Substitutions in a minibinder against profilin

The target was profilin from Circinella minor.

Target sequence: MSWQQYVDDSLISTGKVSQAAIFSLDGTELGTSPSFKVSSTEAKDIIAGFDNNKVLYDSGVFVAGNKYYVLRINDSLITGREPTGSGVCIAKTNQVILIGVYKKGMEGGQCTNTIETLGEFLSGMKY

Starting minibinder: SLREAVLGLVRDAERAKAEGRPAPLTESEVLRLYGEALKRAESKDESRFVAKYMARVMTLVREINAQQARQ

Modelled complex:
Amino acid sequence: MSWQQYVDDSLISTGKVSQAAIFSLDGTELGTSPSFKVSSTEAKDIIAGFDNNKVLYDSGVFVAGNKYYVLRINDSLITGREPTGSGVCIAKTNQVILIGVYKKGMEGGQCTNTIETLGEFLSGMKY
Amino acid sequence: SLREAVLGLVRDAERAKAEGRPAPLTESEVLRLYGEALKRAESKDESRFVAKYMARVMTLVREINAQQARQ
Repeated sequence: MSWQQYVDDSLISTGKVSQAAIFSLDGTELGTSPSFKVSSTEAKDIIAGFDNNKVLYDSGVFVAGNKYYVLRINDSLITGREPTGSGVCIAKTNQVILIGVYKKGMEGGQCTNTIETLGEFLSGMKY
Repeated sequence: SLREAVLGLVRDAERAKAEGRPAPLTESEVLRLYGEALKRAESKDESRFVAKYMARVMTLVREINAQQARQ
């Protein structure tokens, strides 16, 4: 079973996340949804931002070339929104980050719940 | 109910392991059922239930497969 299957079957197929990607903590893409292009630089900045939250609060979080204003950061979760009404939810486990976005009109809480829930599932399996 | 369906999968995997039978699901099938269950979940509590017990199913499937690979 592949990381791409996690993106497809546990994130996108729920209907609660518009686009999703999974990266290792060294910034390597492990899987992504169609046409969703998160760069390694963006992933590395996100990973570093879990350890230095002020940078993300000051500059925003960048995902697939879009800037999101941070709403909340804790040890395992970043949430953000952009002015158009779309948003981002990012969870961190011991081995990966899980990135999901939702479009205007979707419920950000459902996206966040879906991403956090997969993070809990993976952590329960030592990932 | 969603909870009953998820618990049924756990019991099936536990029974297969206890009886030395092949895993009742592949890892791919477990993940697909996880996503379907999350789609049906209507609350955070249901989502956490799904995550907890589907992770248990995946663990059991991997344990059974590892056991059989040694034989």

All structures and binding outcomes described here were computed predictions, and none was measured in an experiment.

The first mutant carried K39→F in the binder's second helix, and it came out far behind its parent, the starting design, in the prediction. Lysine and phenylalanine both rested against target T14, so the contacts did not explain the drop. An aromatic ring may have suited this polar spot less well than a flexible, charged chain.

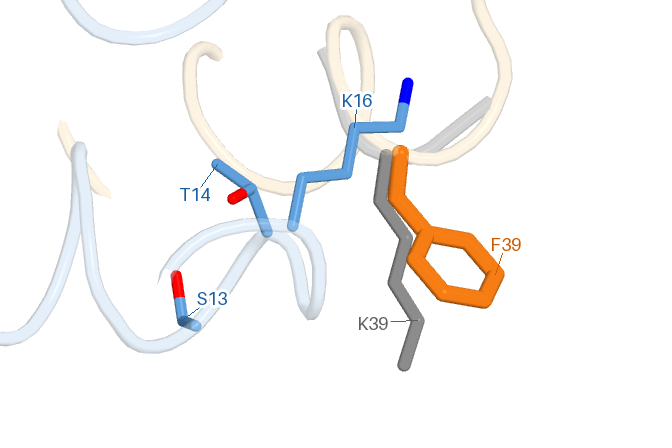
K39→F beside target S13, T14 and K16, with the old side chain in gray, the new one in orange and target residues in blue. Here and below, any dashes link polar atoms that lie close in one sampled model; the text goes by what most predictions agree on, which may be fewer bonds.

With E27→Q, R32→Q and K39→Y together, predicted binding was much weaker. In the parent, these helix 2 residues had respectively touched target M1, grazed target D9 and leaned on target T14. The mutant could not be placed reliably on profilin. Another ring at position 39 was a plausible cause, although its effect was not isolated.

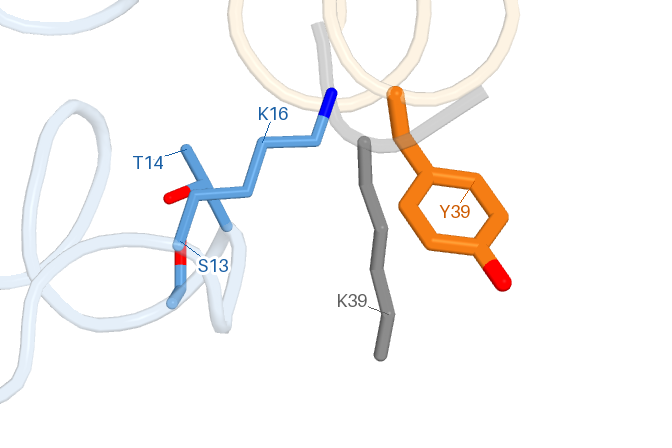
K39→Y with target S13, T14 and K16.

S28→M, also in helix 2, underperformed by a wide margin in silico. Serine had hydrogen bonded with target Q5, partly through the backbone, whereas methionine merely lay against it. Elsewhere, binder L31 gained contact with target F121 and binder Y34 and A51 with target T117, while binder M58 lost target M1. The added packing apparently could not replace a small polar residue's hydrogen bonds.

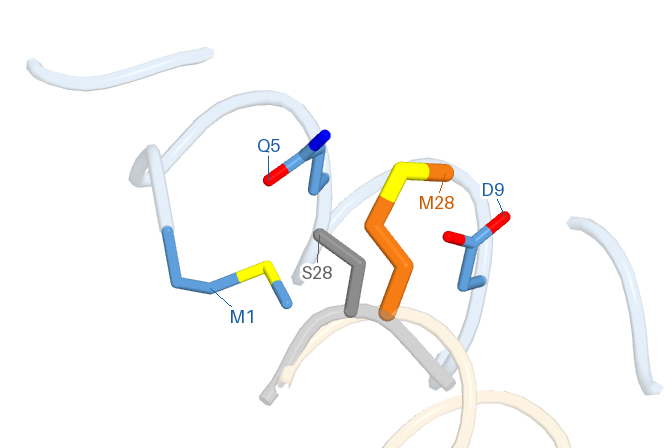
S28→M with target M1, Q5 and D9.

E27→D left the prediction about level, and the parent was kept. Aspartate, one methylene shorter than glutamate and equally charged, still reached target M1, which suggested that the exact length of this acid mattered little.

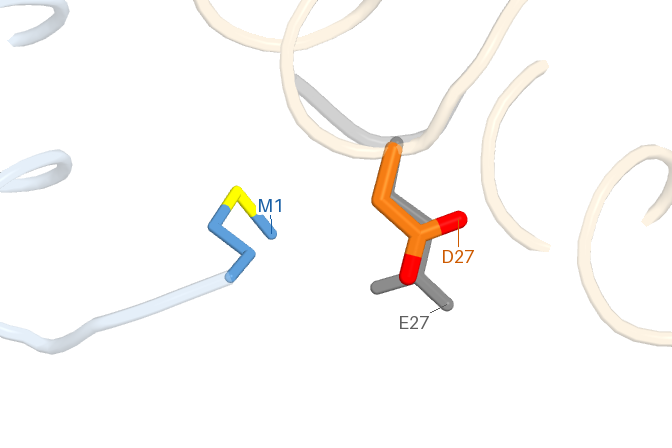
E27→D next to target M1.

A mutant combining L38→E, R48→Y and R62→F fell far behind in the prediction and had no dependable binding mode. Binder L38 had sat against target T14 and T117, with a backbone hydrogen bond to target K16. On helix 3, R48 had formed a salt bridge with target E120, and R62 had only skimmed profilin. Burying a carboxylate in leucine's place was probably costly, but any of the substitutions could have contributed.

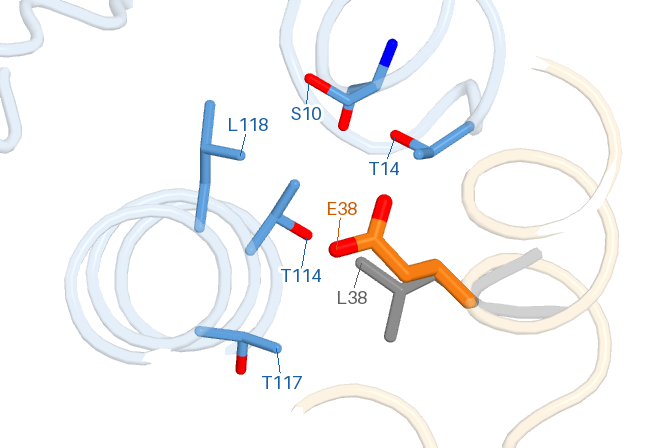
L38→E, superimposed on the parent's pose, among target S10, T14, T114, T117 and L118.

Predicted binding was weaker after M58→Q in helix 3. Methionine had spanned a nonpolar cluster of target M1, F121 and M125, and glutamine kept the latter two but lost M1. The side chains are similar in length, so the polar amide was likely a poorer match for this greasy surface.

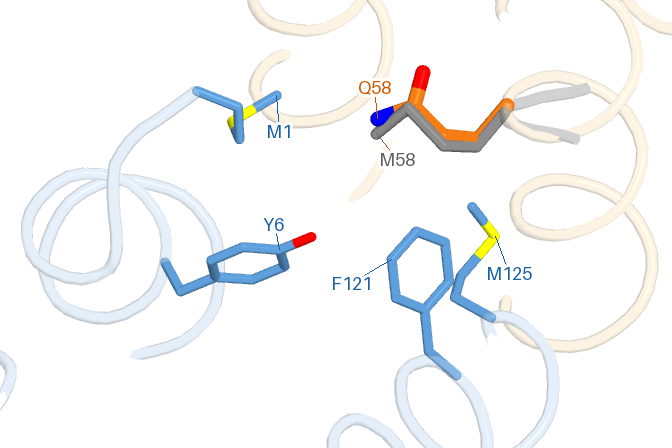
M58→Q with target M1, Y6, F121 and M125.

Y34→M in helix 2 greatly underperformed the parent in silico. Tyrosine had nestled against target S10, L118 and F121 and hydrogen bonded to the backbone of L118. Methionine retained only F121, which binder L31 now touched as well. Lacking both ring and hydroxyl, it seemed to give up an anchor with little in return.

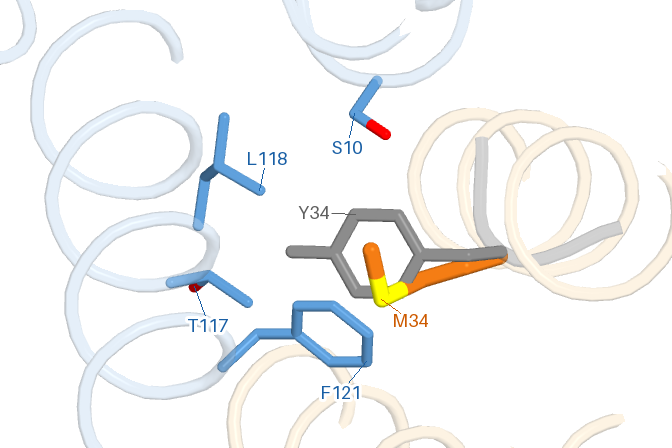
Y34→M with target S10, T117, L118 and F121.

The combination of R32→L, M54→R and R62→M gave much weaker predicted binding, with no trustworthy placement on the target. Both original arginines had been marginal to the interface, whereas binder M54 had pressed on target F121. A charge introduced beside that ring was a reasonable suspect, though it was never tested alone.

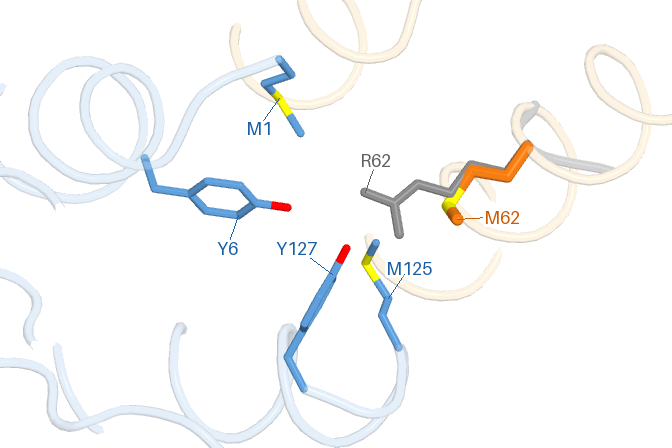
R62→M, superimposed on the parent's pose, near target M1, Y6, M125 and Y127.

K39→F was next combined with A55→M and T59→F, and the mutant came out behind in the prediction. Binder F39 touched target T14 and G15, position 55 stayed on target F121, and binder F59 lay against target G124 and M125, where threonine had hardly reached M125. However, binder E27, Y34 and L38 lost their packing on target M1, L118 and T117, respectively. The bulkier side chains may have won new contacts by unsettling existing ones.

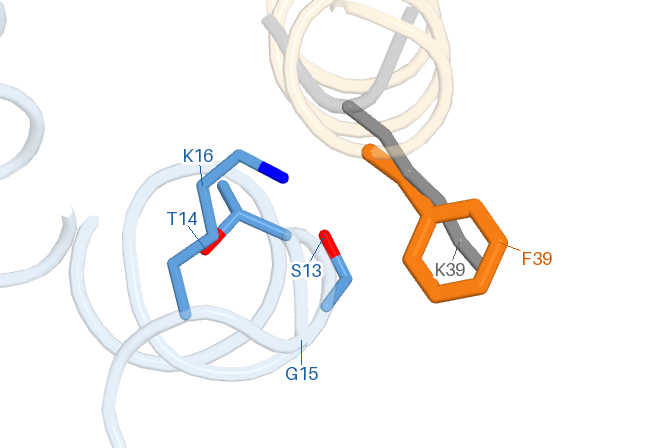
K39→F with target S13, T14, G15 and K16.

Y34→I, L38→I and K39→Q together performed about as well as the parent in silico and were not carried forward. Binder I34 kept only target F121, binder I38 sat on target T114 and T117, and binder Q39 stayed against target T14 while hydrogen bonding to the backbone of S13 and T14. Binder L31 gained a backbone hydrogen bond to target S10, and binder A51 and A55 reached target E120 and G124. Meanwhile, backbone hydrogen bonds to target Q5 and K16 disappeared, as did the contact of binder M58 with target M1. The tyrosine was thus replaceable in this setting, perhaps because the new interactions offset its loss.

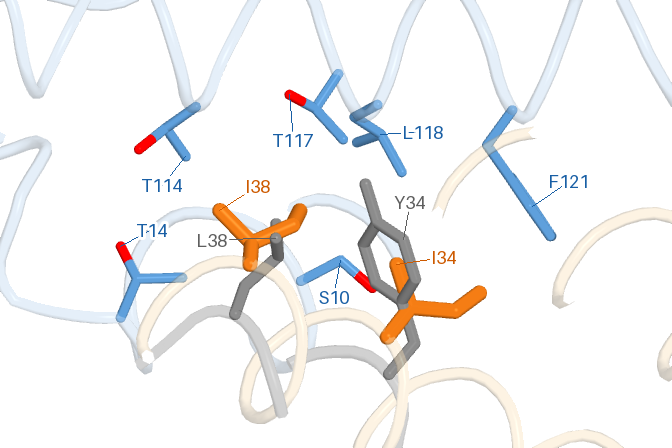
L38→I and Y34→I with target S10, T14, T114, T117, L118 and F121.

The mutant bearing S28→A, S47→D and A51→H trailed far behind in the prediction, and its position on profilin was uncertain. It removed the serines that had hydrogen bonded to target Q5 and N113, and put a ring where alanine had just brushed target T117 and F121. Lost hydrogen bonds, crowding or both could have been responsible.

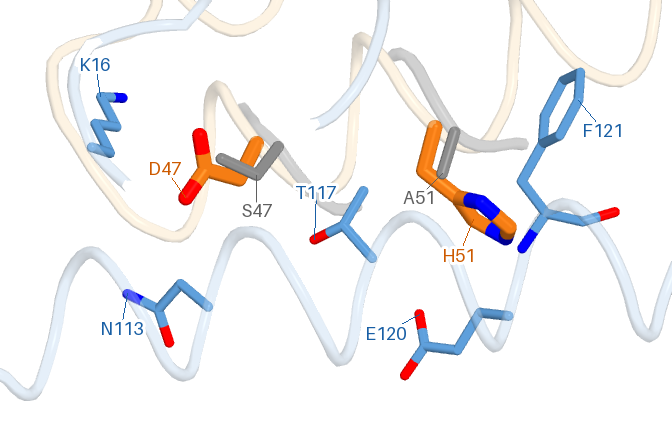
A51→H and S47→D with target K16, N113, T117, E120 and F121.

Y34→R alone made predicted binding far weaker, and no convincing complex emerged. Arginine can donate hydrogen bonds as tyrosine does, but its charge was probably hard to accommodate against the nonpolar target residues L118 and F121.

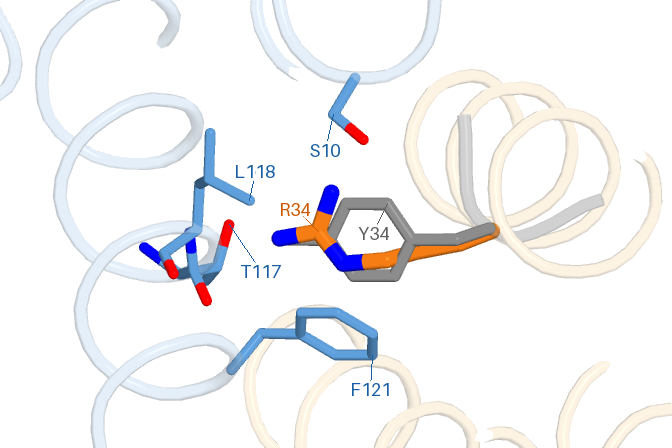
Y34→R with target S10, T117, L118 and F121.

E27→L, M58→Q and R62→K jointly underperformed by a large margin in silico, leaving no reliable contacts to inspect. Binder E27 and M58 had both touched target M1, so altering them together may have loosened that end of the interface. M58→Q had already been unfavorable alone, and the shares of the other substitutions were unknown.

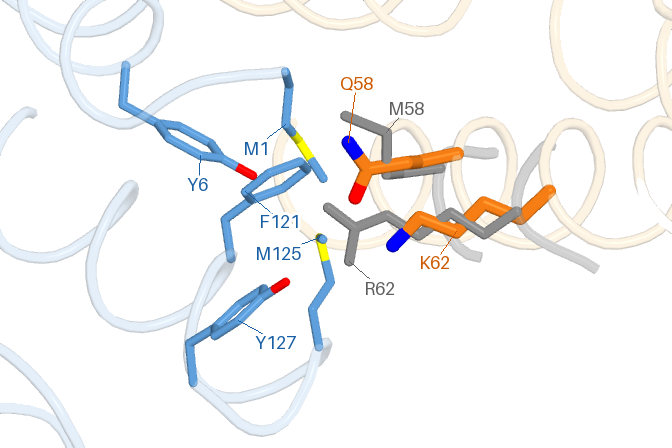
M58→Q and R62→K with target M1, Y6, F121, M125 and Y127.

R48→Q, A55→S and R62→K, all in helix 3, came out ahead in the prediction, and this mutant became the parent. Glutamine gave up the salt bridge to target E120 and scarcely touched it, serine rested on target F121 as alanine had, and lysine remained at the fringe near target M125 and Y127. These contacts did not explain the gain, and no single substitution could be credited.

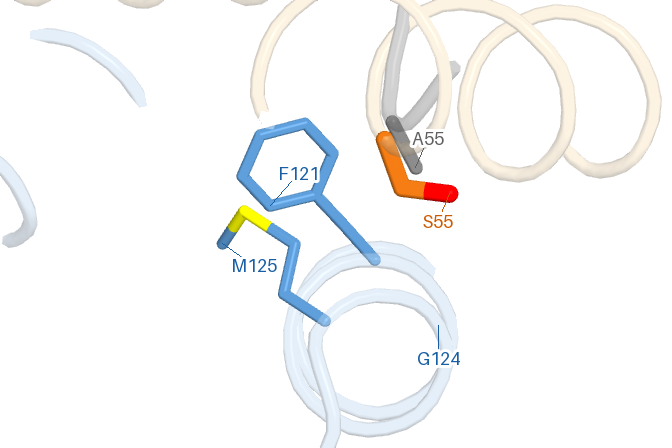
A55→S with target F121, G124 and M125.

Added to that parent, K44→R in helix 3 made predicted binding stronger and was also carried forward. Lysine had only grazed target N113 and E116. Arginine hydrogen bonded to target N113 and T117, lay along E116, and formed salt bridges with E116 and E120, while binder A51 also gained contact with target E120. Because the charge was unchanged, the benefit likely came from the broad guanidinium group, which can engage several partners on neighboring turns of a helix.

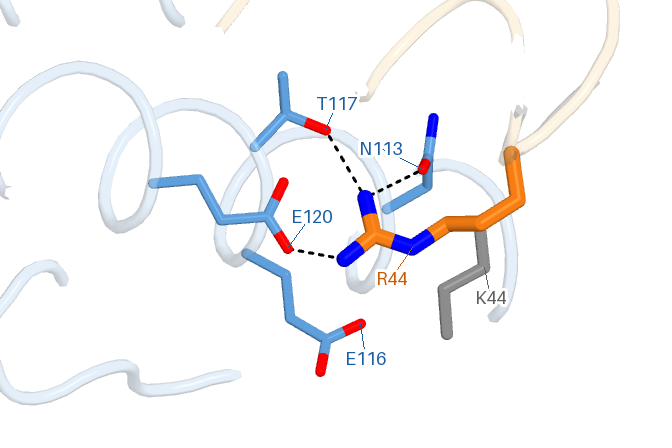
K44→R with target N113, E116, T117 and E120.

Against the parent now carrying R44, the set E27→K, G35→A and A51→R fell far behind in the prediction and could not be positioned with confidence. Binder G35 had lain close to target D9, S10, S13 and T14, and binder A51 had fitted against target E120 and F121. Enlarging these small residues may have pushed the helices off profilin, although the charge reversal at position 27 could also have mattered.

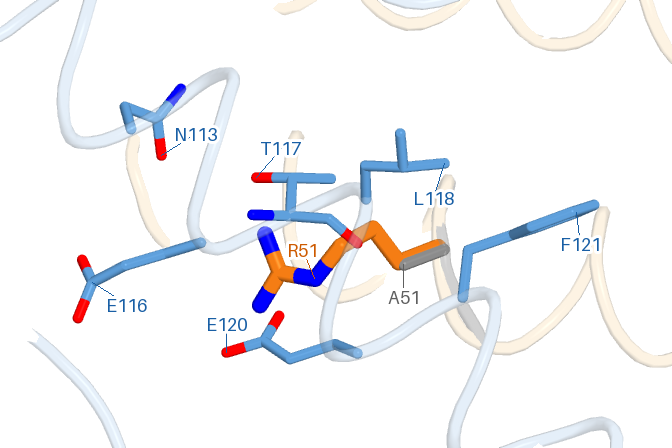
A51→R, superimposed on the parent's pose, among target N113, E116, T117, L118, E120 and F121.

With E27→Q, L38→F and M54→L, predicted binding was much weaker and the binding geometry was unresolved. In the parent, binder L38 had fitted among target T14, T114 and T117, where a phenyl ring may have been too large. Disturbed contacts from position 27 to target M1, or from position 54 to target F121, were also possible.

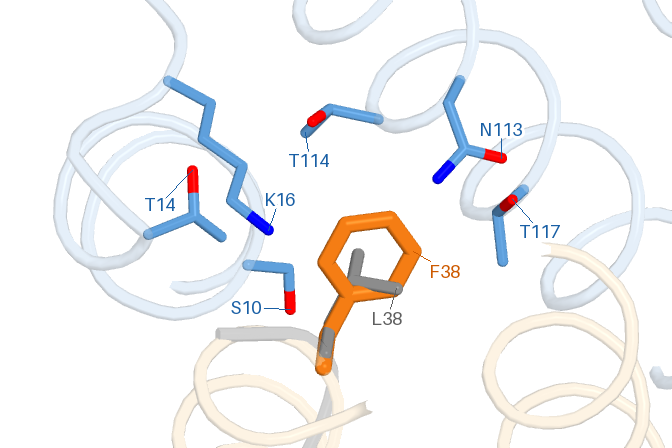
L38→F with target S10, T14, K16, N113, T114 and T117.

The best design overall carried K44→R, R48→Q, A55→S and R62→K. It far outperformed the starting design in silico, and its interface was predicted with confidence.

Final sequence: SLREAVLGLVRDAERAKAEGRPAPLTESEVLRLYGEALKRAESRDESQFVAKYMSRVMTLVKEINAQQARQ

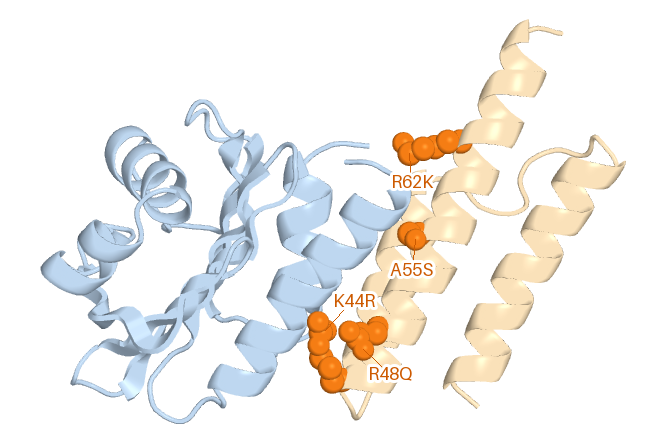
The whole final complex, with profilin in pale blue, the binder in pale orange and the side chains that differ from the start as orange spheres.

The predictions favored a binder that covered the nonpolar surface around profilin's F121 and secured its edges with polar bonds. On binder helix 2, that meant leucine at 31, tyrosine at 34 to pack and bond to the backbone of target L118, and an aliphatic residue at 38 among the target's threonines. Isoleucine at 34 held level in the company of I38 and Q39. On helix 3, methionines at 54 and 58 and small residues at 51 and 55 completed the cover over target F121. At the edges, the favored design used serines at 28 and 47 for target Q5 and N113, backbone hydrogen bonds from 38 and 41 to target K16, and arginine at 44 for target N113, E116, T117 and E120.

The predictions argued most directly against phenylalanine at binder position 39, methionine at 28, glutamine at 58, and a lone exchange of Y34 for methionine or arginine. Less certainly, since the evidence came from combined substitutions, they also disfavored charge at 38 or 54 and extra bulk at 35, 38 or 51.